Tuning a minibinder against an Apilactobacillus DUF4391 protein

The starting design is a 64-residue minibinder that rests its β-strands and first helix against a DUF4391 domain-containing protein from Apilactobacillus. Every structure and outcome here comes from computation, not from an assay.

Target: MILDIPNSAIINRIIPKDRFNFKDPTSIERIRWIAKLSTITINVLSNNVNEVEVISVDLLDFDINVIKKIKEKIPQEILFIVNEDIAVMEYNKQFFSKKIGSKLSMTGISTDDIRDNFVRQILEISDTSIPLTEQINKYNKLKQLEKNITDINNKIKKSTQLNKKQELARKRYVLEQSKIKIEGEL

Starting design: DEDRERRRAALARSLMPRFRVDNGLDPDISGLFFIDGDEIYLFFDLPDGDVESPKYDFADYEAR

Modelled complex:
């Protein structure tokens, strides 16, 4: 129960796996077309996003590459629900995923808004007044900073020289300040 | 090739009403399409289950 779907939008049909030409055996146990979120089924406007499909996928083991392969075959906006608790969406060729602890909300006055707000919820972004593209750029910068900080922490653990550890700690501090600044802007 | 994939997705989407008529279906039946290379596969939400999975070729619908 990770999305409350209006009755008019519910499909709830099993998609046969052979539509995707996956070799047997595969990690996919089941693909289900849950809903079609469109101007007709949810009575909203659209601009650039005609519809959003909600597709659930049961995987033996979570593997984002399987979701990417399914998305390659269905060139529509899709909210994937994987193993009932992982939301996955693509935006501008980049895939975002999050293990969901609370329900996703279908919010906005258009299918465009609804698509963007699903992506924002996966990214844990609450401010809808800033363009999603800008928010994603800041998110990507944060992830790069986090990686760089993790790399520095690993180098500190391996170093046996105090002056080297101190130099690395100064570099880490600069990155941590940059991270705090960007986090405040989201 | 990204532009080609985008144009083919838009073409397939625009052809969905025709595909419904070709299969004897109401124009407003919900459908999902899959693209595999030059081919379009369809899946419709019918009360009794899906229609047999029809297949179309982009060559039959692209200009030239």
């Amino acid at each position: 129960m990770i999305l409350d779907i209006p009755n008019s939008a519910i499909i709830n049909r099993i998609i046969p796996k052979d539509r995707f030409n996956f070799k047997d055996p595969t990690s996919i146990e089941r693909i289900r077309w849950i809903a079609k979120l469109s101007t007709i089924t949810i009575n909203v406007l659209s601009n650039n996003v005609n519809e959003v499909e909600v597709i659930s996928v049961d995987l033996l083991d979570f593997d984002i590459n399987v979701i990417k392969k399914i998305k390659e075959k269905i060139p529509q906006e899709i909210l994937f629900i994987v193993n009932e608790d992982i939301a996955v969406m693509e935006y501008n060729k980049q895939f975002f995923s999050k293990k969901i602890g609370s329900k996703l909300s279908m919010t906005g006055i258009s299918t465009d808004d609804i698509r963007d707000n699903f992506v924002r919820q996966i990214l844990e972004i609450s401010d809808t007044s800033i363009p999603l593209t800008e928010q994603i750029n800041k998110y990507n910068k944060l992830k790069q900073l986090e990686k760089n900080i993790t790399d520095i922490n690993n180098k500190i653990k391996k170093s046996t020289q105090l002056n080297k550890k101190q130099e690395l700690a100064r570099k880490r501090y600069v990155l941590e300040q940059s991270k705090i600044k960007i986090e405040g802007e989201l | 090739d990204e532009d080609r994939e985008r144009r083919r997705a838009a073409l397939a989407r625009s052809l969905m009403p025709r595909f419904r008529v070709d299969n004897g279906l109401d124009p407003d039946i919900s459908g999902l399409f899959f693209i595999d290379g030059d081919e379009i596969y369809l899946f419709f939400d019918l009360p009794d289950g899906d229609v047999e999975s029809p297949k179309y070729d982009f060559a039959d619908y692209e200009a030239r």

On the binder's first strand, L32 and F34 cover a hydrophobic patch that includes target I15, F20, W33 and I74, while I35 makes a backbone hydrogen bond with target K73. On the second strand, F43 meets target P16 and W33, and D45 forms a salt bridge with target R13.

The first design combines S30Y, L32N and G49D, and is predicted to diminish binding sharply. Originally, S30 lies against target W33 and K36, L32 against W33, E53 and I74, and G49 grazes target R13. The variant cannot be placed reliably, perhaps because a polar asparagine suits the hydrophobic patch poorly.

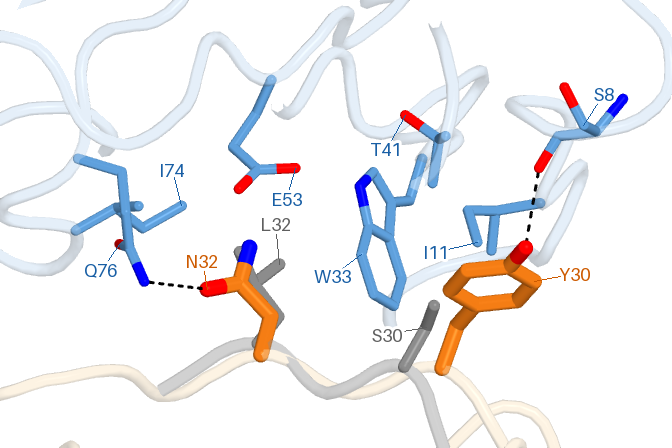
L32N and S30Y near target W33, E53 and I74, with old side chains gray, new ones orange and target residues blue. Dashes in these pictures mark polar contacts in a single prediction; the text follows the consensus of the predictions, so the two can differ.

With F33P, P54A and A59R, the design outperforms the start in silico and becomes the running best. Proline keeps the phenylalanine's contacts with target P75 and Q76, and may stiffen the first strand in a useful shape. Positions 54 and 59 have no lasting target contact, though they could contribute through the fold.

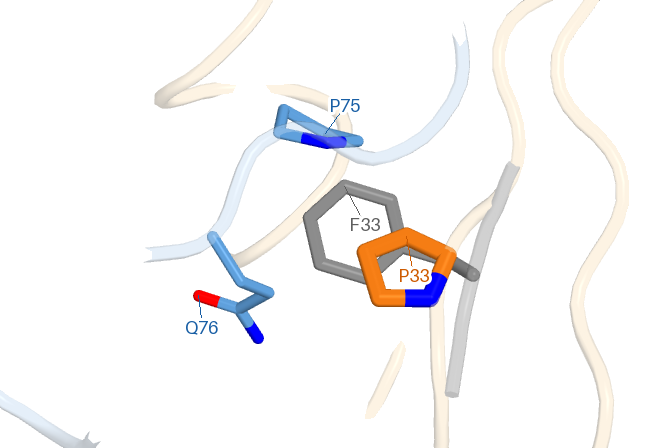
F33P beside target P75 and Q76.

Adding L32V, I35F and G49D is predicted to be very damaging, and no dependable complex emerges. Valine may fall short of the patch around target W33 that leucine reaches, while phenylalanine may crowd the backbone bond to target K73.

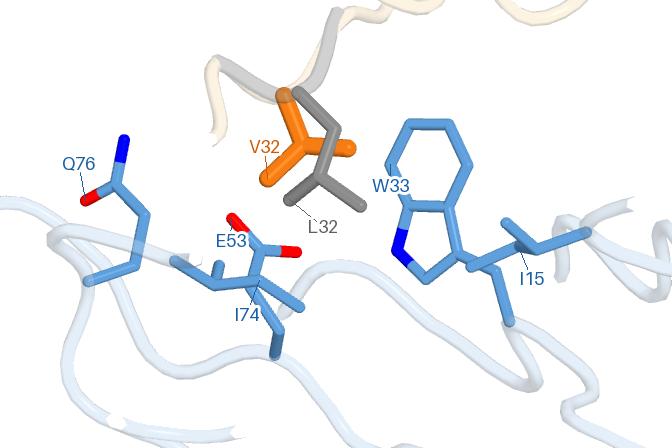
L32V among target I15, W33, E53 and I74.

D28H, L32N and D45V together underperform badly in silico. Loop residue D28 only skims target I40, but the other changes remove the leucine at the hydrophobic patch and the charge that pairs with target R13. With the variant's placement uncertain, their effects cannot be traced.

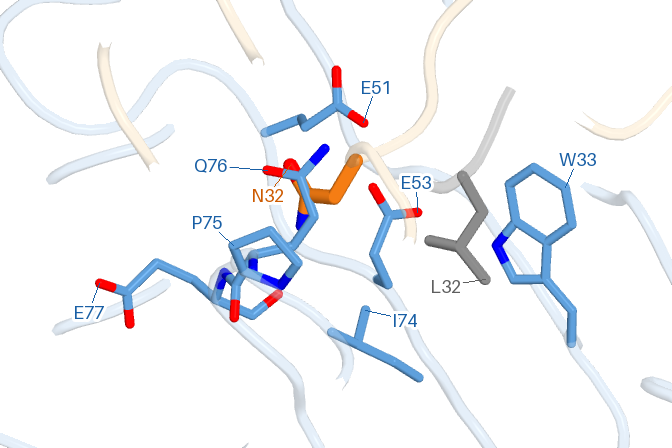
L32N, overlaid on the earlier design's pose, near target W33, E53 and I74.

Next come S30P, F34M and S53I, which are predicted to boost binding and are carried forward. In the loop, P30 meets target I11 and W33, where serine met W33 and K36, and neighboring G31 now supplies the hydrogen bond to K36. M34 retains target I15 and F20 but lets go of I74, while I53 gives the third strand a new contact with target R19. A firmer loop and the added nonpolar surface could both help.

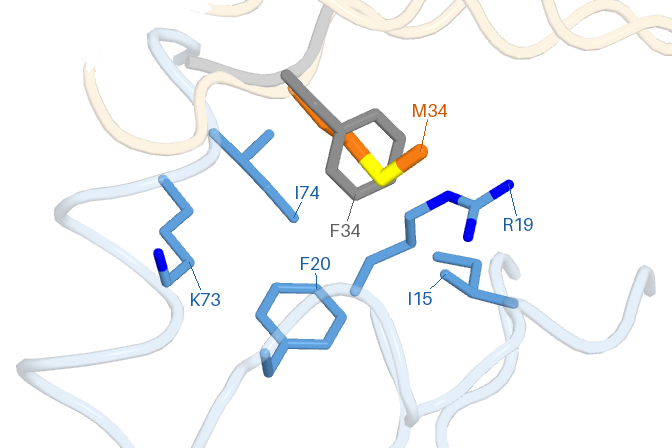
F34M near target I15, F20 and I74.

The pair R13E and Y41E is predicted to diminish binding greatly. In the first helix, binder R13 donates a hydrogen bond to the backbone of target P75. Glutamate bonds to target Q76 instead and sits near target E51, where like charges probably repel. E41 gains a salt bridge with target R19, which tyrosine only brushed, but F43 loses target I15 and P16.

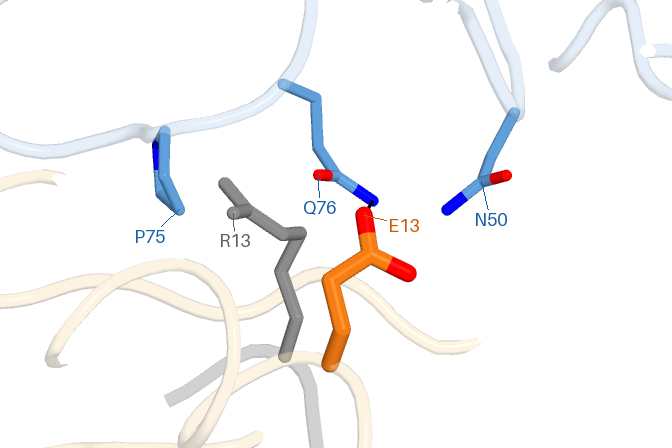
R13E near target N50, P75 and Q76.

A design with F58L and A63N heavily underperforms the running best in silico. Neither second-helix position holds on to the target before or after, and the contacts explain little beyond F43 slipping from target W33. F58 may support the binder's own fold.

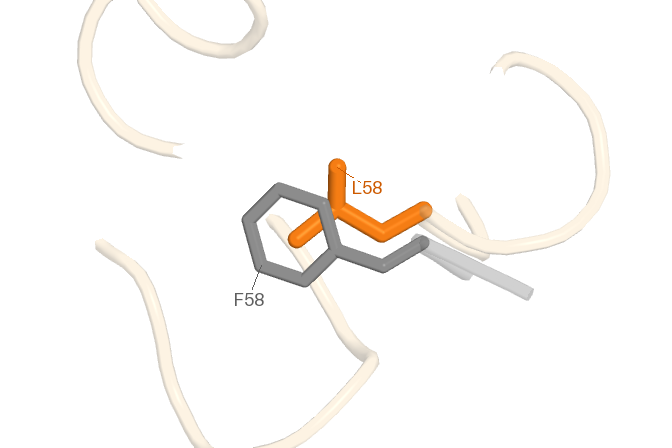
F58L, with no target residue close enough to draw.

A9G, D28E and D45E are predicted to be strongly damaging. Glycine gives up most of the alanine's contact with target P75 and may loosen the first helix. E28 still meets target I40, and E45 keeps the salt bridge to target R13 but loses target I11. Preserving a charge need not preserve the packing around it.

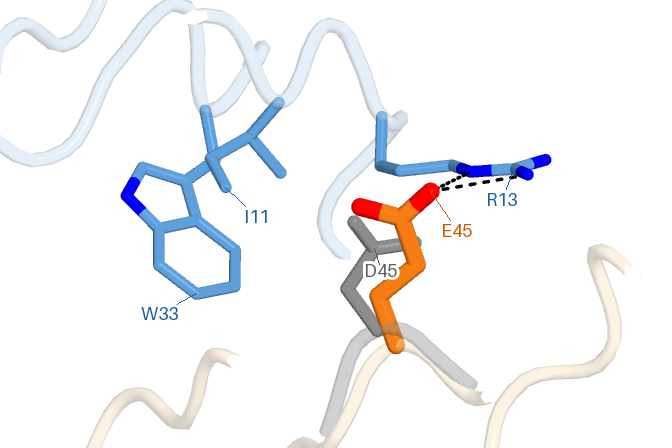
D45E beside target I11, R13 and W33.

For L32F with P33E, the prediction is much diminished binding. The larger F32 keeps target W33 and I74 and trades E53 for I15, while E33 stays on target P75 and hydrogen-bonds to Q76. M34 gains contacts, but binder R13 loses both P75 and Q76, suggesting that the altered strand fits at the helix's expense.

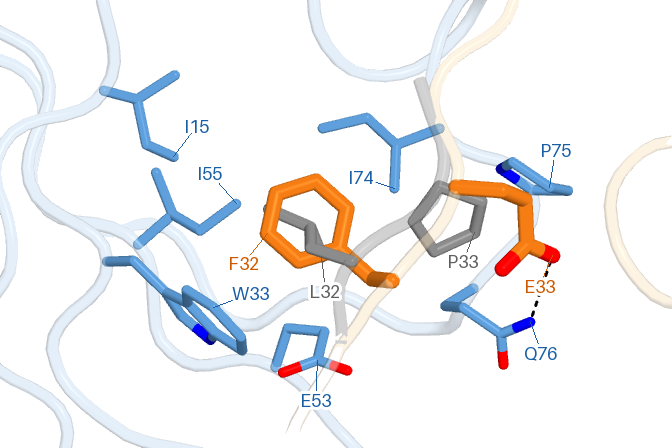
L32F and P33E near target I15, W33, I74, P75 and Q76.

The design carrying M16S and I35H underperforms by a wide margin in silico, with no trustworthy bound arrangement. Histidine may be a poor substitute for the isoleucine lying against target P75. M16 has no stable target contact, so any harm from serine probably acts through the fold.

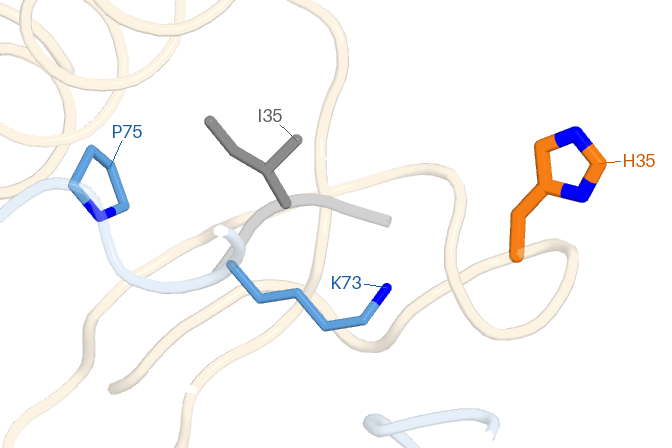
I35H, overlaid on the earlier design's pose, beside target K73 and P75.

Combining D28R, G31A and L32N is predicted to be severely damaging. Beforehand, D28 touches target I40, the G31 backbone bonds to target K36, and L32 covers target W33. Afterward, the binder's position is unresolved. Each design containing L32N has fared this way, which casts suspicion on it, though it never appears alone.

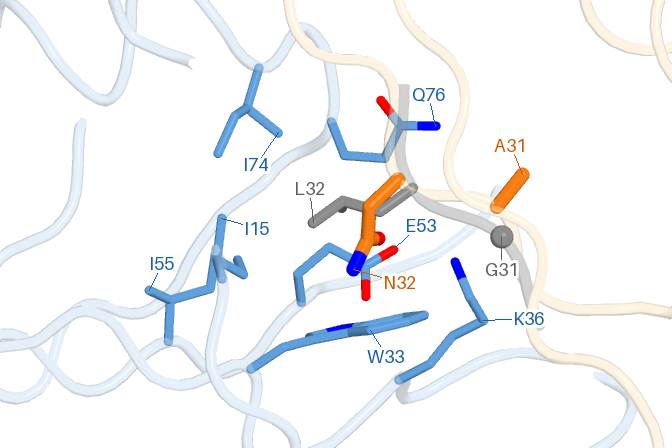
L32N and G31A near target W33, K36 and I74.

I35L, F43H and D45Q are predicted to diminish binding. L35 preserves the isoleucine's contacts with target K73 and P75. H43, however, leaves the nonpolar surface of target I15, P16 and W33 to hydrogen-bond with R19, plausibly a poor exchange. Q45 stays against target R13 without the salt bridge or the contact with target I11.

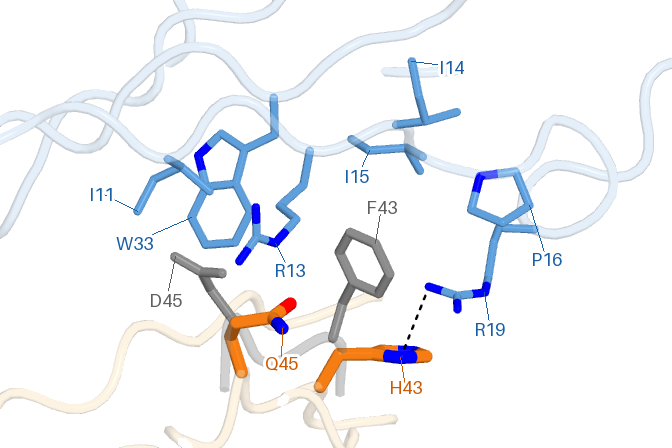
F43H and D45Q among target R13, I15, P16, R19 and W33.

With I35V, Y41Q and I53Y, the design greatly underperforms in silico. All three positions keep their partners: target K73 and P75 for V35, and target R19 for Y53 and, faintly, Q41. F43 loses target P16, but the contacts offer no clear reason for so large a drop.

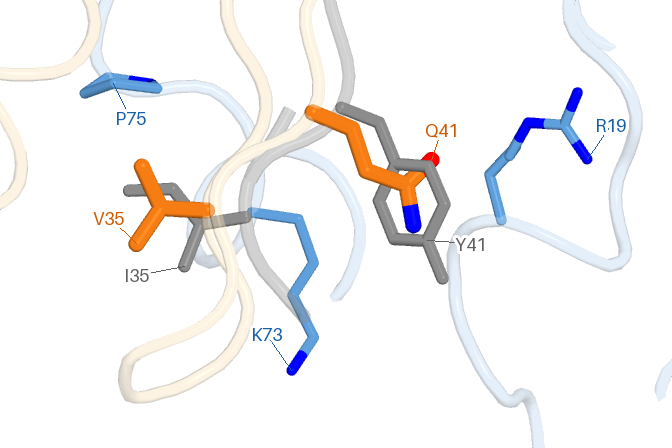
I35V and Y41Q near target R19, K73 and P75.

D45A and V51L are predicted to be advantageous, and both join the running best. Alanine gives up the salt bridge and target I11 but still touches target R13. Where valine hardly reached that arginine, L51 on the third strand lies against target R13, I15 and W33. The L46 backbone also regains a hydrogen bond to target R13, while F43 releases target P16 and W33. The small alanine may make room for leucine, with better packing outweighing the lost charge pair.

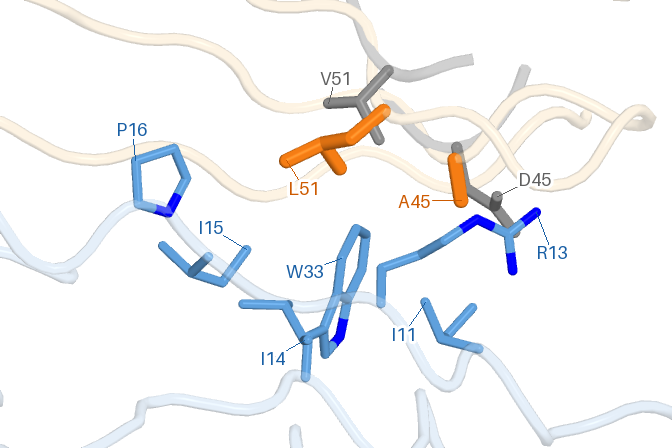
D45A and V51L beside target R13, I15 and W33.

A9F, D28F and D36E are predicted to be tolerated, with no clear gain, so the running best stands. F9 touches target P75 as alanine did, F28 makes fuller contact with target I40, and E36 keeps the salt bridge to target K73 while reaching N21. Extra contacts do not necessarily improve a prediction.

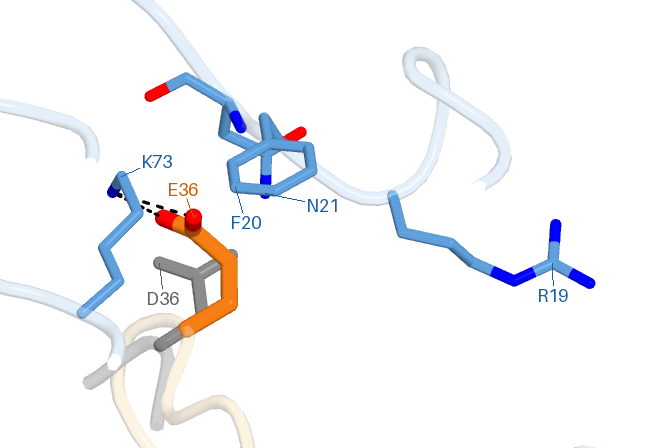
D36E near target N21 and K73.

R6Q, R20K and R64Q come out about neutral in silico and are not kept. None of these positions, in the first helix and at the tail, engages the target consistently before or after, which fits the result.

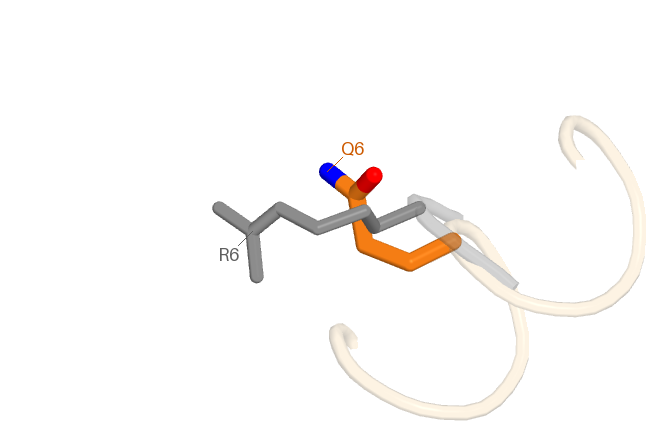
R6Q, with no target residue near enough to show.

Together, P33S, I35A and A45G are predicted to diminish binding steeply, leaving the running best unchanged. Where proline rests on target P75 and Q76, S33 only grazes K73, I74 and P75. A35 keeps the backbone hydrogen bond to target K73 but no longer reaches P75, and G45 merely brushes target R13, which alanine lay against. L32 also loses target I74, and L51 loses target I15. The smaller residues probably leave too little nonpolar surface against the target, and may make the strands more flexible.

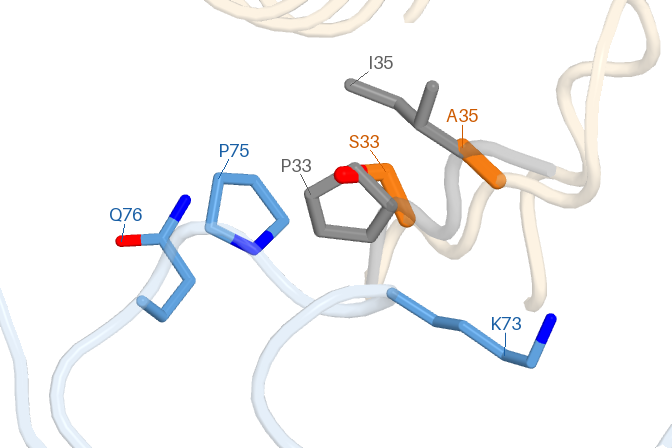
P33S and I35A near target K73, P75 and Q76.

The best design overall carries S30P, F33P, F34M, D45A, V51L, S53I, P54A and A59R, and far outperforms the start in silico.

Final design: DEDRERRRAALARSLMPRFRVDNGLDPDIPGLPMIDGDEIYLFFALPDGDLEIAKYDFRDYEAR

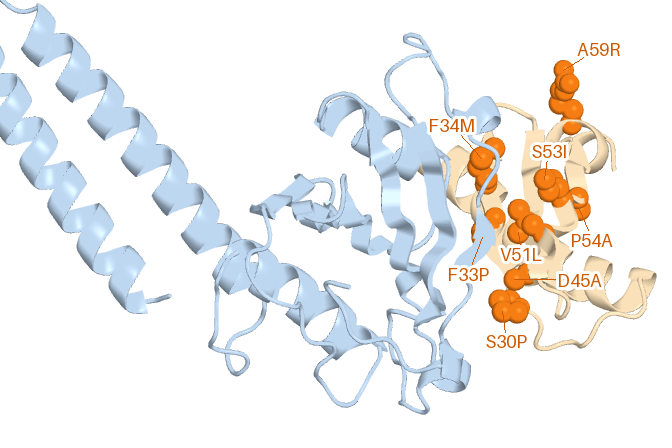
The final complex, with the target pale blue, the binder pale orange and side chains that differ from the start as orange spheres.

The predictions favor a binder that meets this target with nonpolar side chains and backbone hydrogen bonds. Along the first strand and its preceding loop, that means proline at 30 and leucine at 32 over target W33, proline at 33 and isoleucine at 35 against target P75, and methionine at 34 by target F20. On the other strands, they favor phenylalanine at 43 near target I15, a small alanine at 45 paired with leucine at 51, and isoleucine at 53. The binder's backbone bonds to target R13, K36 and K73, while acidic residues at 2 and 36 pair with target K93 and K73. A salt bridge to target R13 appears dispensable.

The predictions disfavor designs with polar or resized residues at 32, replacements for I35 or F43, glutamate at binder position 13, or glycine at 9 or 45. They also suggest care with M16 and F58, which may support the fold. Because every change is tested in company, these preferences rest on combinations and remain inferences for any single position.